User: The target is a bacterial YlxP-like protein: MVLGVLTVEYRLHGNDSLKGKRRIANSLKQKVRNTFNVAIAEVETEDSLTMLRLAVVSVSNSHQHLQSRLDKCLAMMEAVCPEEMVYSDIEIFAAD

The starting binder is a nanobody: QLQLVESGGGLVQPGGSLRLSCEASGFTSDTFLMMWYRQAPGKQRELVAFIDDDGNIFYADSVKGRFTISRDNAKNTVYLQMNSLRPEDTAIYYCAKYVSISSGGGSYWGKGTPVTVSS

Computed backbone of the complex, before any changes:
Amino acid sequence: MVLGVLTVEYRLHGNDSLKGKRRIANSLKQKVRNTFNVAIAEVETEDSLTMLRLAVVSVSNSHQHLQSRLDKCLAMMEAVCPEEMVYSDIEIFAAD
Amino acid sequence: QLQLVESGGGLVQPGGSLRLSCEASGFTSDTFLMMWYRQAPGKQRELVAFIDDDGNIFYADSVKGRFTISRDNAKNTVYLQMNSLRPEDTAIYYCAKYVSISSGGGSYWGKGTPVTVSS
Repeated sequence: MVLGVLTVEYRLHGNDSLKGKRRIANSLKQKVRNTFNVAIAEVETEDSLTMLRLAVVSVSNSHQHLQSRLDKCLAMMEAVCPEEMVYSDIEIFAAD
Repeated sequence: QLQLVESGGGLVQPGGSLRLSCEASGFTSDTFLMMWYRQAPGKQRELVAFIDDDGNIFYADSVKGRFTISRDNAKNTVYLQMNSLRPEDTAIYYCAKYVSISSGGGSYWGKGTPVTVSS
């Protein structure tokens, strides 16, 4: 069994409210959850109005299938969100 | 030689239908994500729909319920069936393929097929 984590961070240009950030974050999280078999949440940036860090996690018996799912998830997140993605990382590790 | 060729664009009346095709050749990656974008004159390019090799599908809200994306693995072809067309759907439609994001986010684009919806 393998676990994978995709981490993505956006810079939210011109955002000045928590309501504005929540709208962006919730829209993106819903699109990702509705498209791929993954879990997603904001991490580490809850107190920032201008940065949004999202963690996407998934599990598989196949390293290749998990890598592919997270690669496609990253491609979708770049395509559907107009904000600047400033960081991304994929880690896959054994959990058995 | 990696290549994407779009076809099926044209002039159509409001309420009409068109079917776009995108044939991919020279691609051998196991990671497969095919996207349709469109760009209207004076506007930014926008994502319309995508389909991957696991059958995961996404539609932009502006086309949901009217457009259907599908693929034929035997022909390496992705289709966009566009029904109930509106003047605001007028754009050049582009097919794009992502081979691997982890290798630098490489993407390939076709040259586009124009769609005009006008009475």

Where do they meet?

Model: On a largely helical surface of the target. The binder's CDR2 sets D52, D53 and D54 around target K72, while binder F50, N56 and F58 cover target K31, T35, F36, M76 and V80. Binder L33, Y98 and L47 rest on target K72, A75 and A79, respectively. Numbering is sequential along each chain, not an antibody scheme. Every structure and binding outcome here is computed rather than measured.

User: Each round alters the template, the best design so far. What does D53->I do?

Model: It makes a far poorer predicted binder. Binder D53 forms a salt bridge with target K72, which isoleucine cannot do, and the variant has no reliable placement on the target.

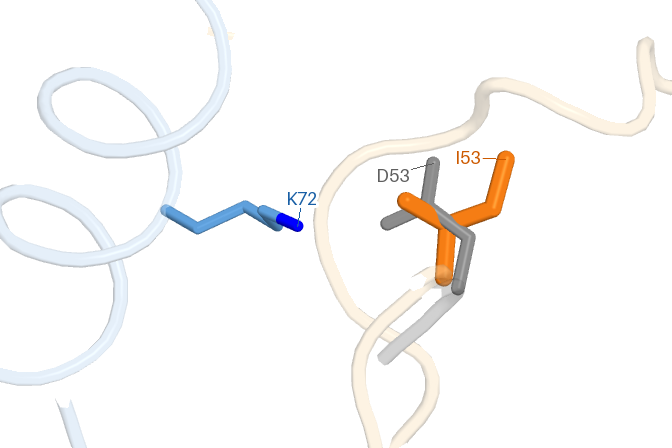
D53->I laid onto the template's pose near target K72, with the old side chain gray, the new one orange and target residues blue. The close-ups each come from a single predicted structure, whose polar contacts are dashed; the text counts only contacts that most of the models share.

User: And I57->L?

Model: It performs about the same in silico, so the template stays. Either side chain at this CDR2 position only grazes target T35.

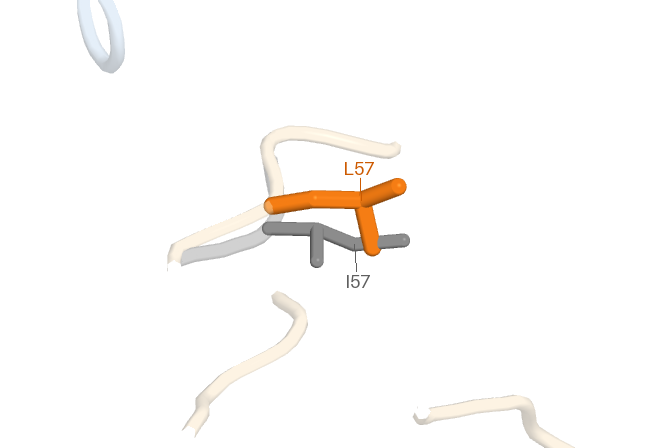
Close-up of binder I57->L.

User: What about F32->D in CDR1?

Model: Predicted binding is essentially unchanged, and the replacement is dropped. Binder F32 has no consistent target contact, and aspartate merely brushes target K72.

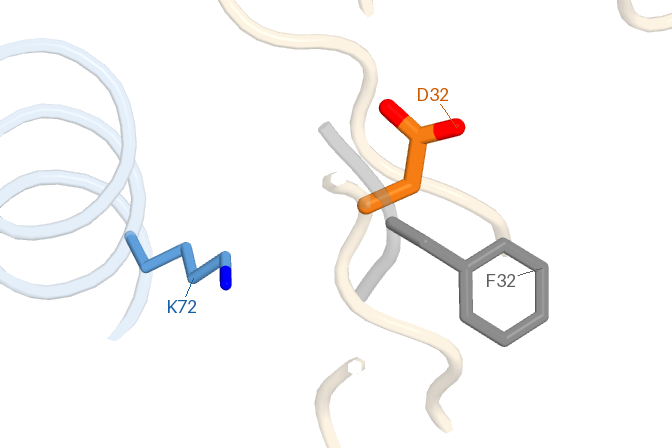
F32->D with target K72.

User: How does M35->L fare?

Model: It ties with the template in silico and is not kept. Neither side chain at this CDR1 position engages the target steadily.

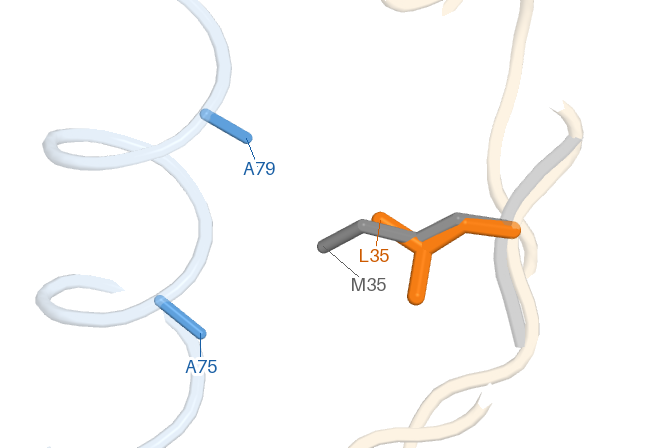
M35->L with target A75 and A79.

User: And I101->L in CDR3?

Model: The variant is a comparable predicted binder, so the template stands. Binder I101 only skims target D71, and losing that touch has no evident cost.

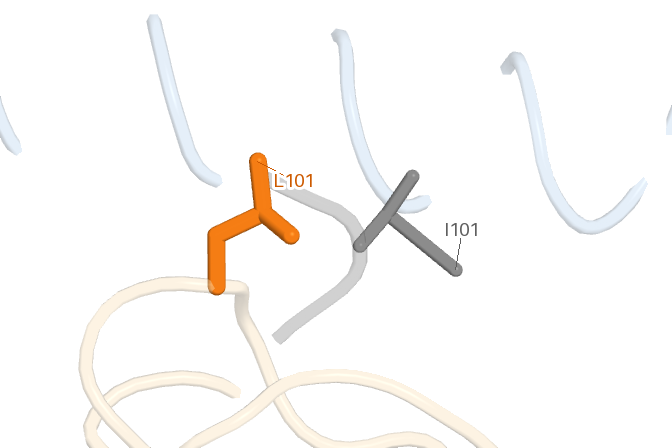
I101->L, with the old binder laid onto the new pose.

User: What happens with S103->G?

Model: It outperforms the template in silico and takes its place. Neither residue contacts the target steadily, but nearby in CDR3, binder S100 gains a hydrogen bond to target D71. Glycine allows backbone angles that serine disfavors, which may let the loop settle against the helix.

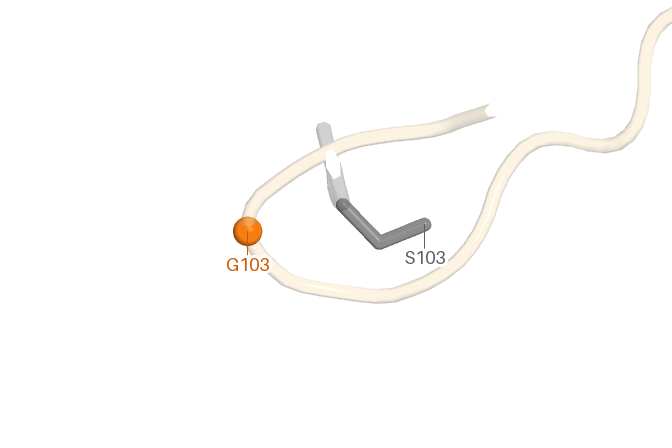
S103->G, with the old binder laid onto the new pose.

User: What does D52->W do?

Model: It underperforms heavily in silico. Binder D52 both lies against target K72 and pairs with its charge, whereas tryptophan leaves no dependable pose. Lost charge and added bulk could each contribute.

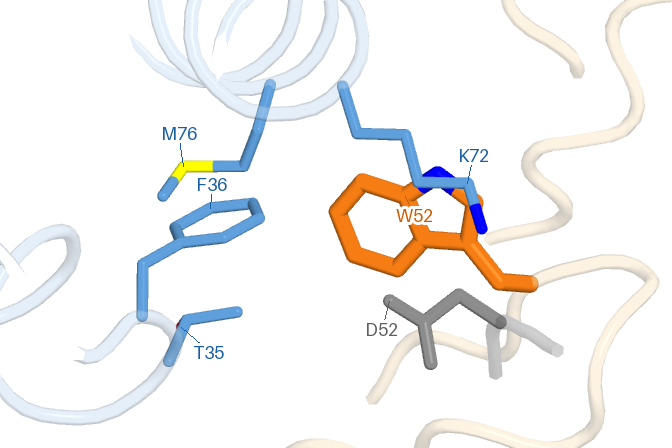
D52->W with target T35, F36, K72 and M76.

User: And N56->F?

Model: This is a much poorer predicted binder. Binder N56 nestles against target F36. An aromatic partner might seem suitable, but the complex is no longer modelled with confidence, perhaps because the space fits only a smaller residue.

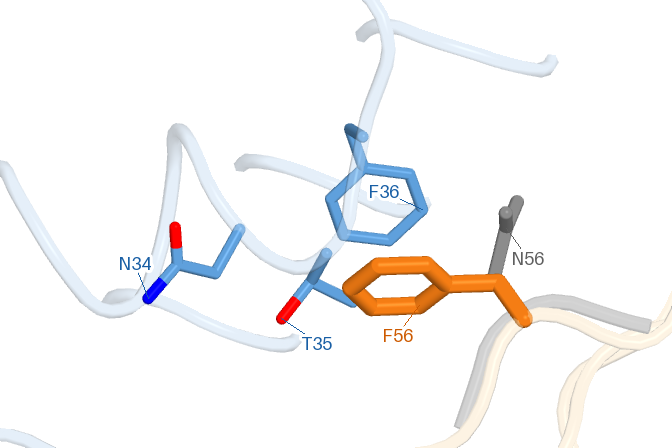
N56->F laid onto the template's pose, with target N34, T35 and F36.

User: How about T31->D in CDR1?

Model: It underperforms in silico. In the template, binder T31 sits against target S68 and K72. Aspartate scarcely reaches target S68, and binder D54 loses its salt bridge to target K72. Another negative charge may disturb the acidic cluster already there.

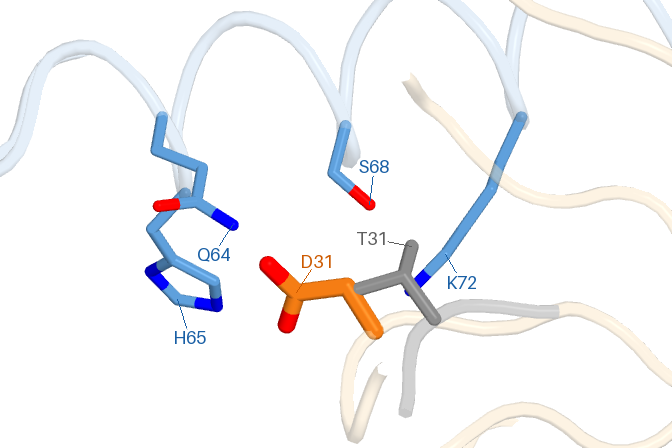
T31->D with target Q64, H65, S68 and K72.

User: What comes of F58->S?

Model: A far poorer predicted binder. The ring of binder F58 covers target K31, M76 and V80, while serine only grazes target K31 and T35. Elsewhere, binder Y37 meets target A79, and target K31 gains a backbone hydrogen bond with binder Y59 and a salt bridge with binder D61. These apparently cannot make up for the lost hydrophobic packing.

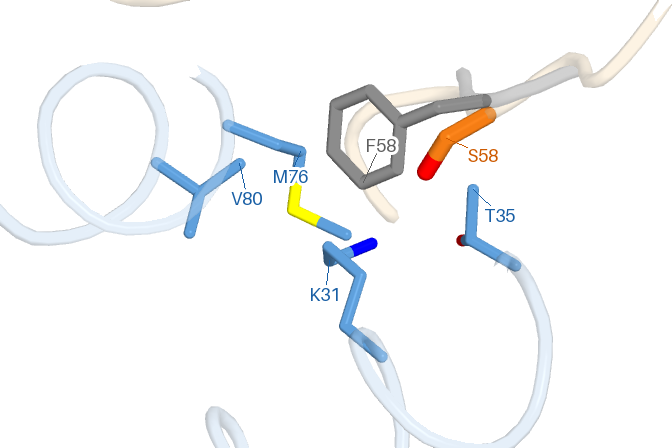
F58->S with target K31, T35, M76 and V80.

User: And D52->I?

Model: In silico it underperforms by a wide margin. The salt bridge to target K72 is no longer possible, and no trustworthy pose emerges, although isoleucine is much smaller than tryptophan.

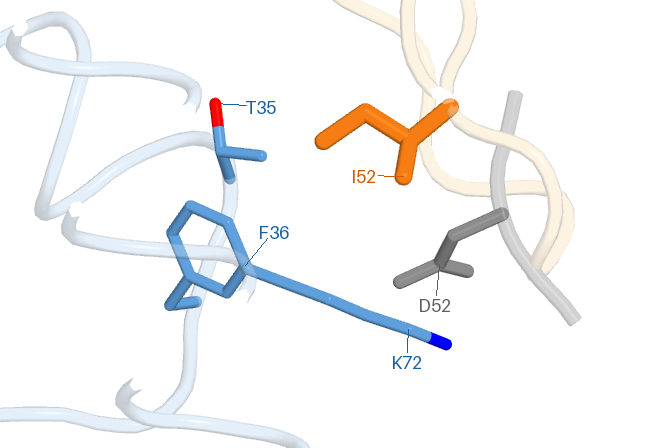
D52->I with target T35, F36 and K72.

User: What about D52->L?

Model: Leucine also gives a far poorer predicted binder, again without a reliable pose. Hydrophobic side chains of different shapes fare alike, suggesting that aspartate's charge beside target K72 is what matters.

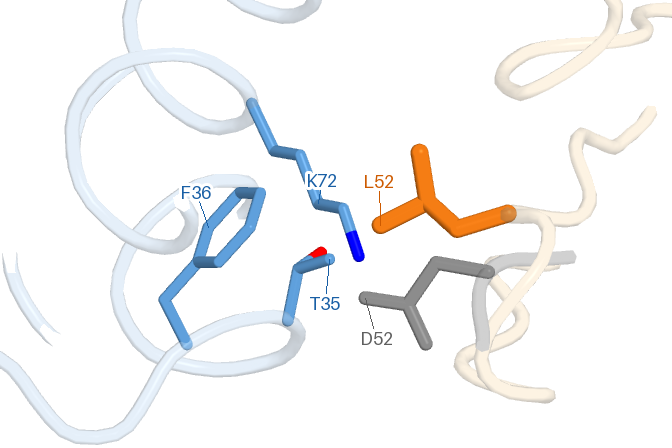
D52->L with target T35, F36 and K72.

User: How does S102->G fare?

Model: It is a better predicted binder and becomes the template. Binder S102 has no steady contact, and glycine only brushes target Q67 and D71, but binder G103 and G104 gain backbone hydrogen bonds to target D71. The added flexibility probably lets the loop turn its amides toward that carboxylate.

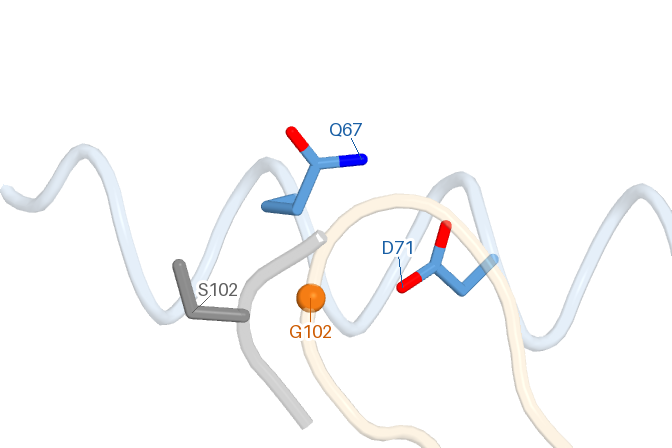
S102->G with target Q67 and D71.

User: And S100->N?

Model: This variant underperforms sharply in silico. Asparagine, like serine, hydrogen bonds to target D71, but the backbone bonds from binder G103 and G104 to that residue disappear. The longer side chain may hold the loop away.

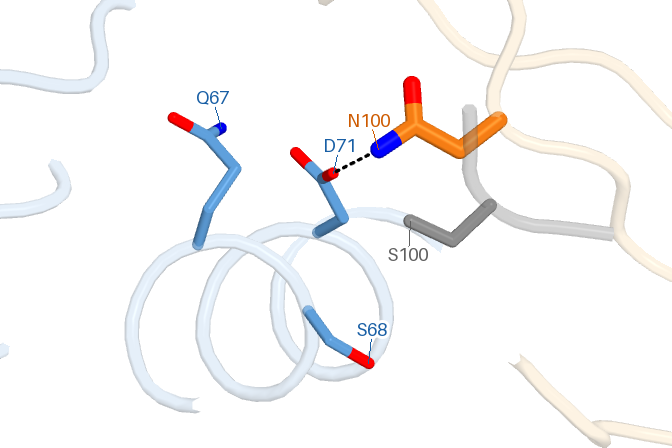
S100->N with target Q67, S68 and D71.

User: What does a round with L33->I/F58->Y give?

Model: A better predicted binder, and both replacements enter the template. In CDR1, binder I33 keeps the contact with target K72 and adds A75. Binder Y58 stays on target K31 and V80 but leaves M76. Binder Y37, L47 and F50 gain packing against target A79, V80 and A75, respectively, while binder T31 releases target S68 and K72, and binder F50 releases target T35. The nanobody seems to sit more snugly on the helix's hydrophobic face, though neither replacement can be credited alone.

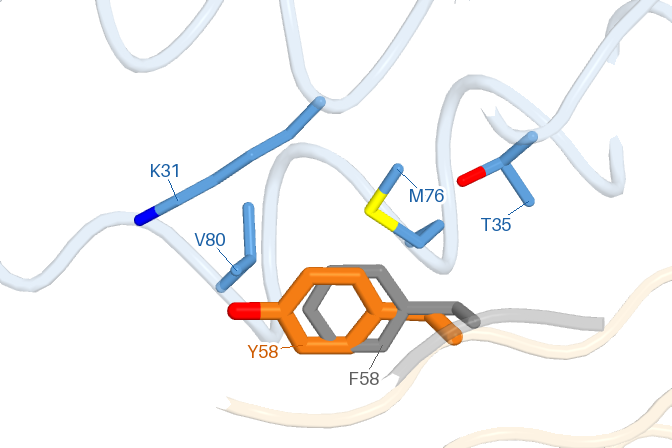
F58->Y with target K31, T35, M76 and V80.

User: And Y58->W/G103->I?

Model: The pair greatly underperforms in silico. Tryptophan retains the contacts with target K31 and V80. Binder G103, however, has backbone hydrogen bonds to target D71 and S88, and isoleucine instead lies against target V86 and Y87. Binder I101 gains contact with target D71 and L74, but binder S100 loses its hydrogen bond, and binder Y37 and F50 come off target A79 and A75. CDR3 appears to shift, though either replacement could be responsible for the decline.

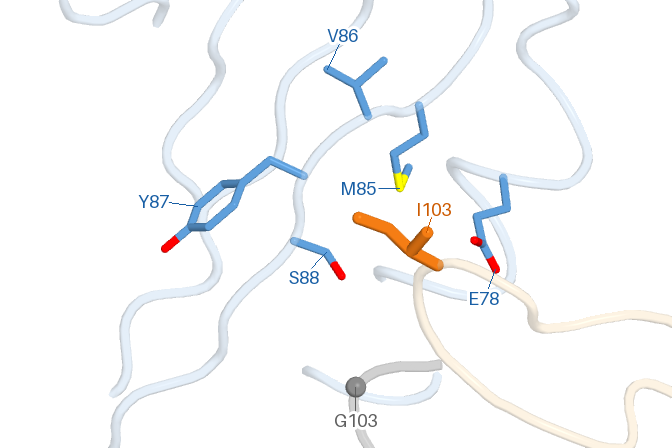
G103->I, with the old binder laid onto the new pose, near target E78, M85, V86, Y87 and S88.

User: What about I57->V/G103->E?

Model: The result is a much poorer predicted binder. Valine grazes target T35 just as isoleucine does, while glutamate loses glycine's backbone bonds and finds no steady partner. Binder Y58 gains target M76, but binder D54 no longer packs against target K72, and binder S100 loses its bond to target D71. Glutamate is the likelier cause, since binder position 57 tolerates leucine, but this round does not isolate it.

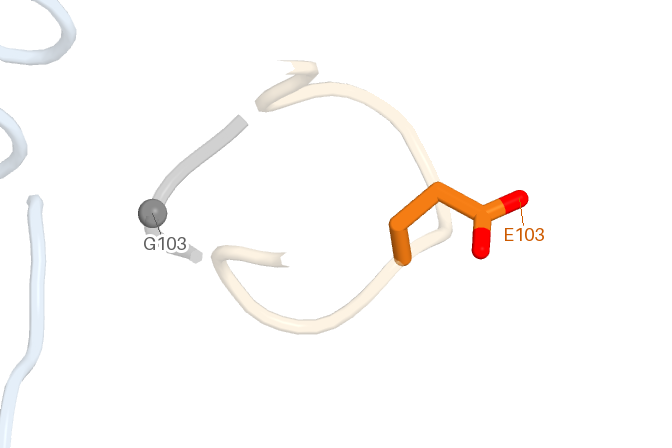
G103->E, with the old binder laid onto the new pose.

User: How does G102->R/G103->S do?

Model: It underperforms severely in silico, so the template stays. Arginine turns a faint contact with target D71 into a salt bridge, yet serine loses the backbone bonds to target D71 and S88. Binder S100 gives up its hydrogen bond and packing with target D71, and binder D54 its packing with target K72. A new charge pair seems a poor trade for a closely fitted loop, although the replacements' effects cannot be separated.

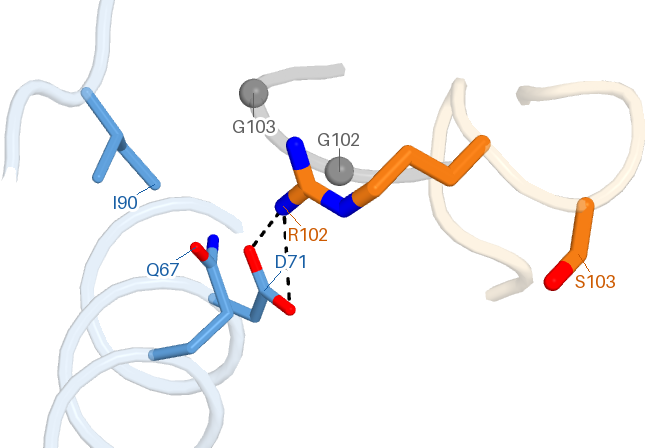
G102->R/G103->S, with the old binder laid onto the new pose, near target Q67, D71 and I90.

User: Which design is best overall?

Model: The template carrying L33->I/F58->Y/S102->G/S103->G, a far better predicted binder than the start, with a confidently modelled interface: QLQLVESGGGLVQPGGSLRLSCEASGFTSDTFIMMWYRQAPGKQRELVAFIDDDGNIYYADSVKGRFTISRDNAKNTVYLQMNSLRPEDTAIYYCAKYVSIGGGGGSYWGKGTPVTVSS

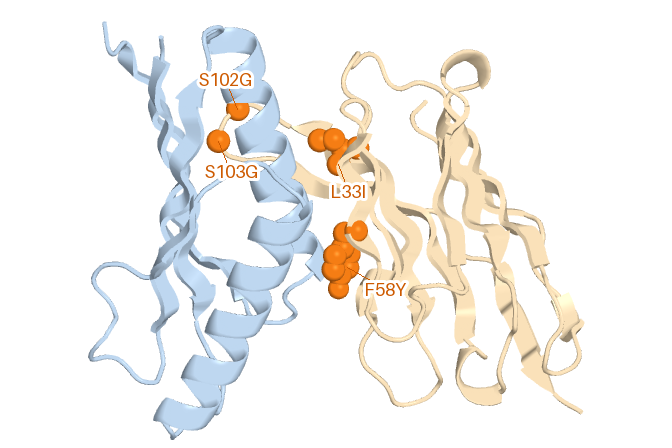
The whole final complex, with the target pale blue, the binder pale orange and side chains that differ from the start as orange spheres.

User: What does this target want from a binder?

Model: Around target K72, the predictions favor aspartates at binder positions 52 to 54. In the best design, binder D52 packs against the lysine while D53 and D54 form salt bridges with it.

Over target F36, A75, M76, A79 and V80, they favor hydrophobic and aromatic side chains: binder I33, Y37, L47, F50, Y98 and a ring at 58, with tyrosine there tested only alongside I33. The compact binder N56 suits the spot beside target F36.

At target D71, they favor a small hydrogen-bonding serine at binder position 100 and glycines at 102 and 103, which seem to let the backbone itself reach target D71 and S88.

On the binder, the predictions argue against hydrophobic residues at 52 or 53, aspartate at 31, a bulky ring at 56, removing the ring at 58, and larger side chains at 100, 102 or 103, even when these make contacts of their own.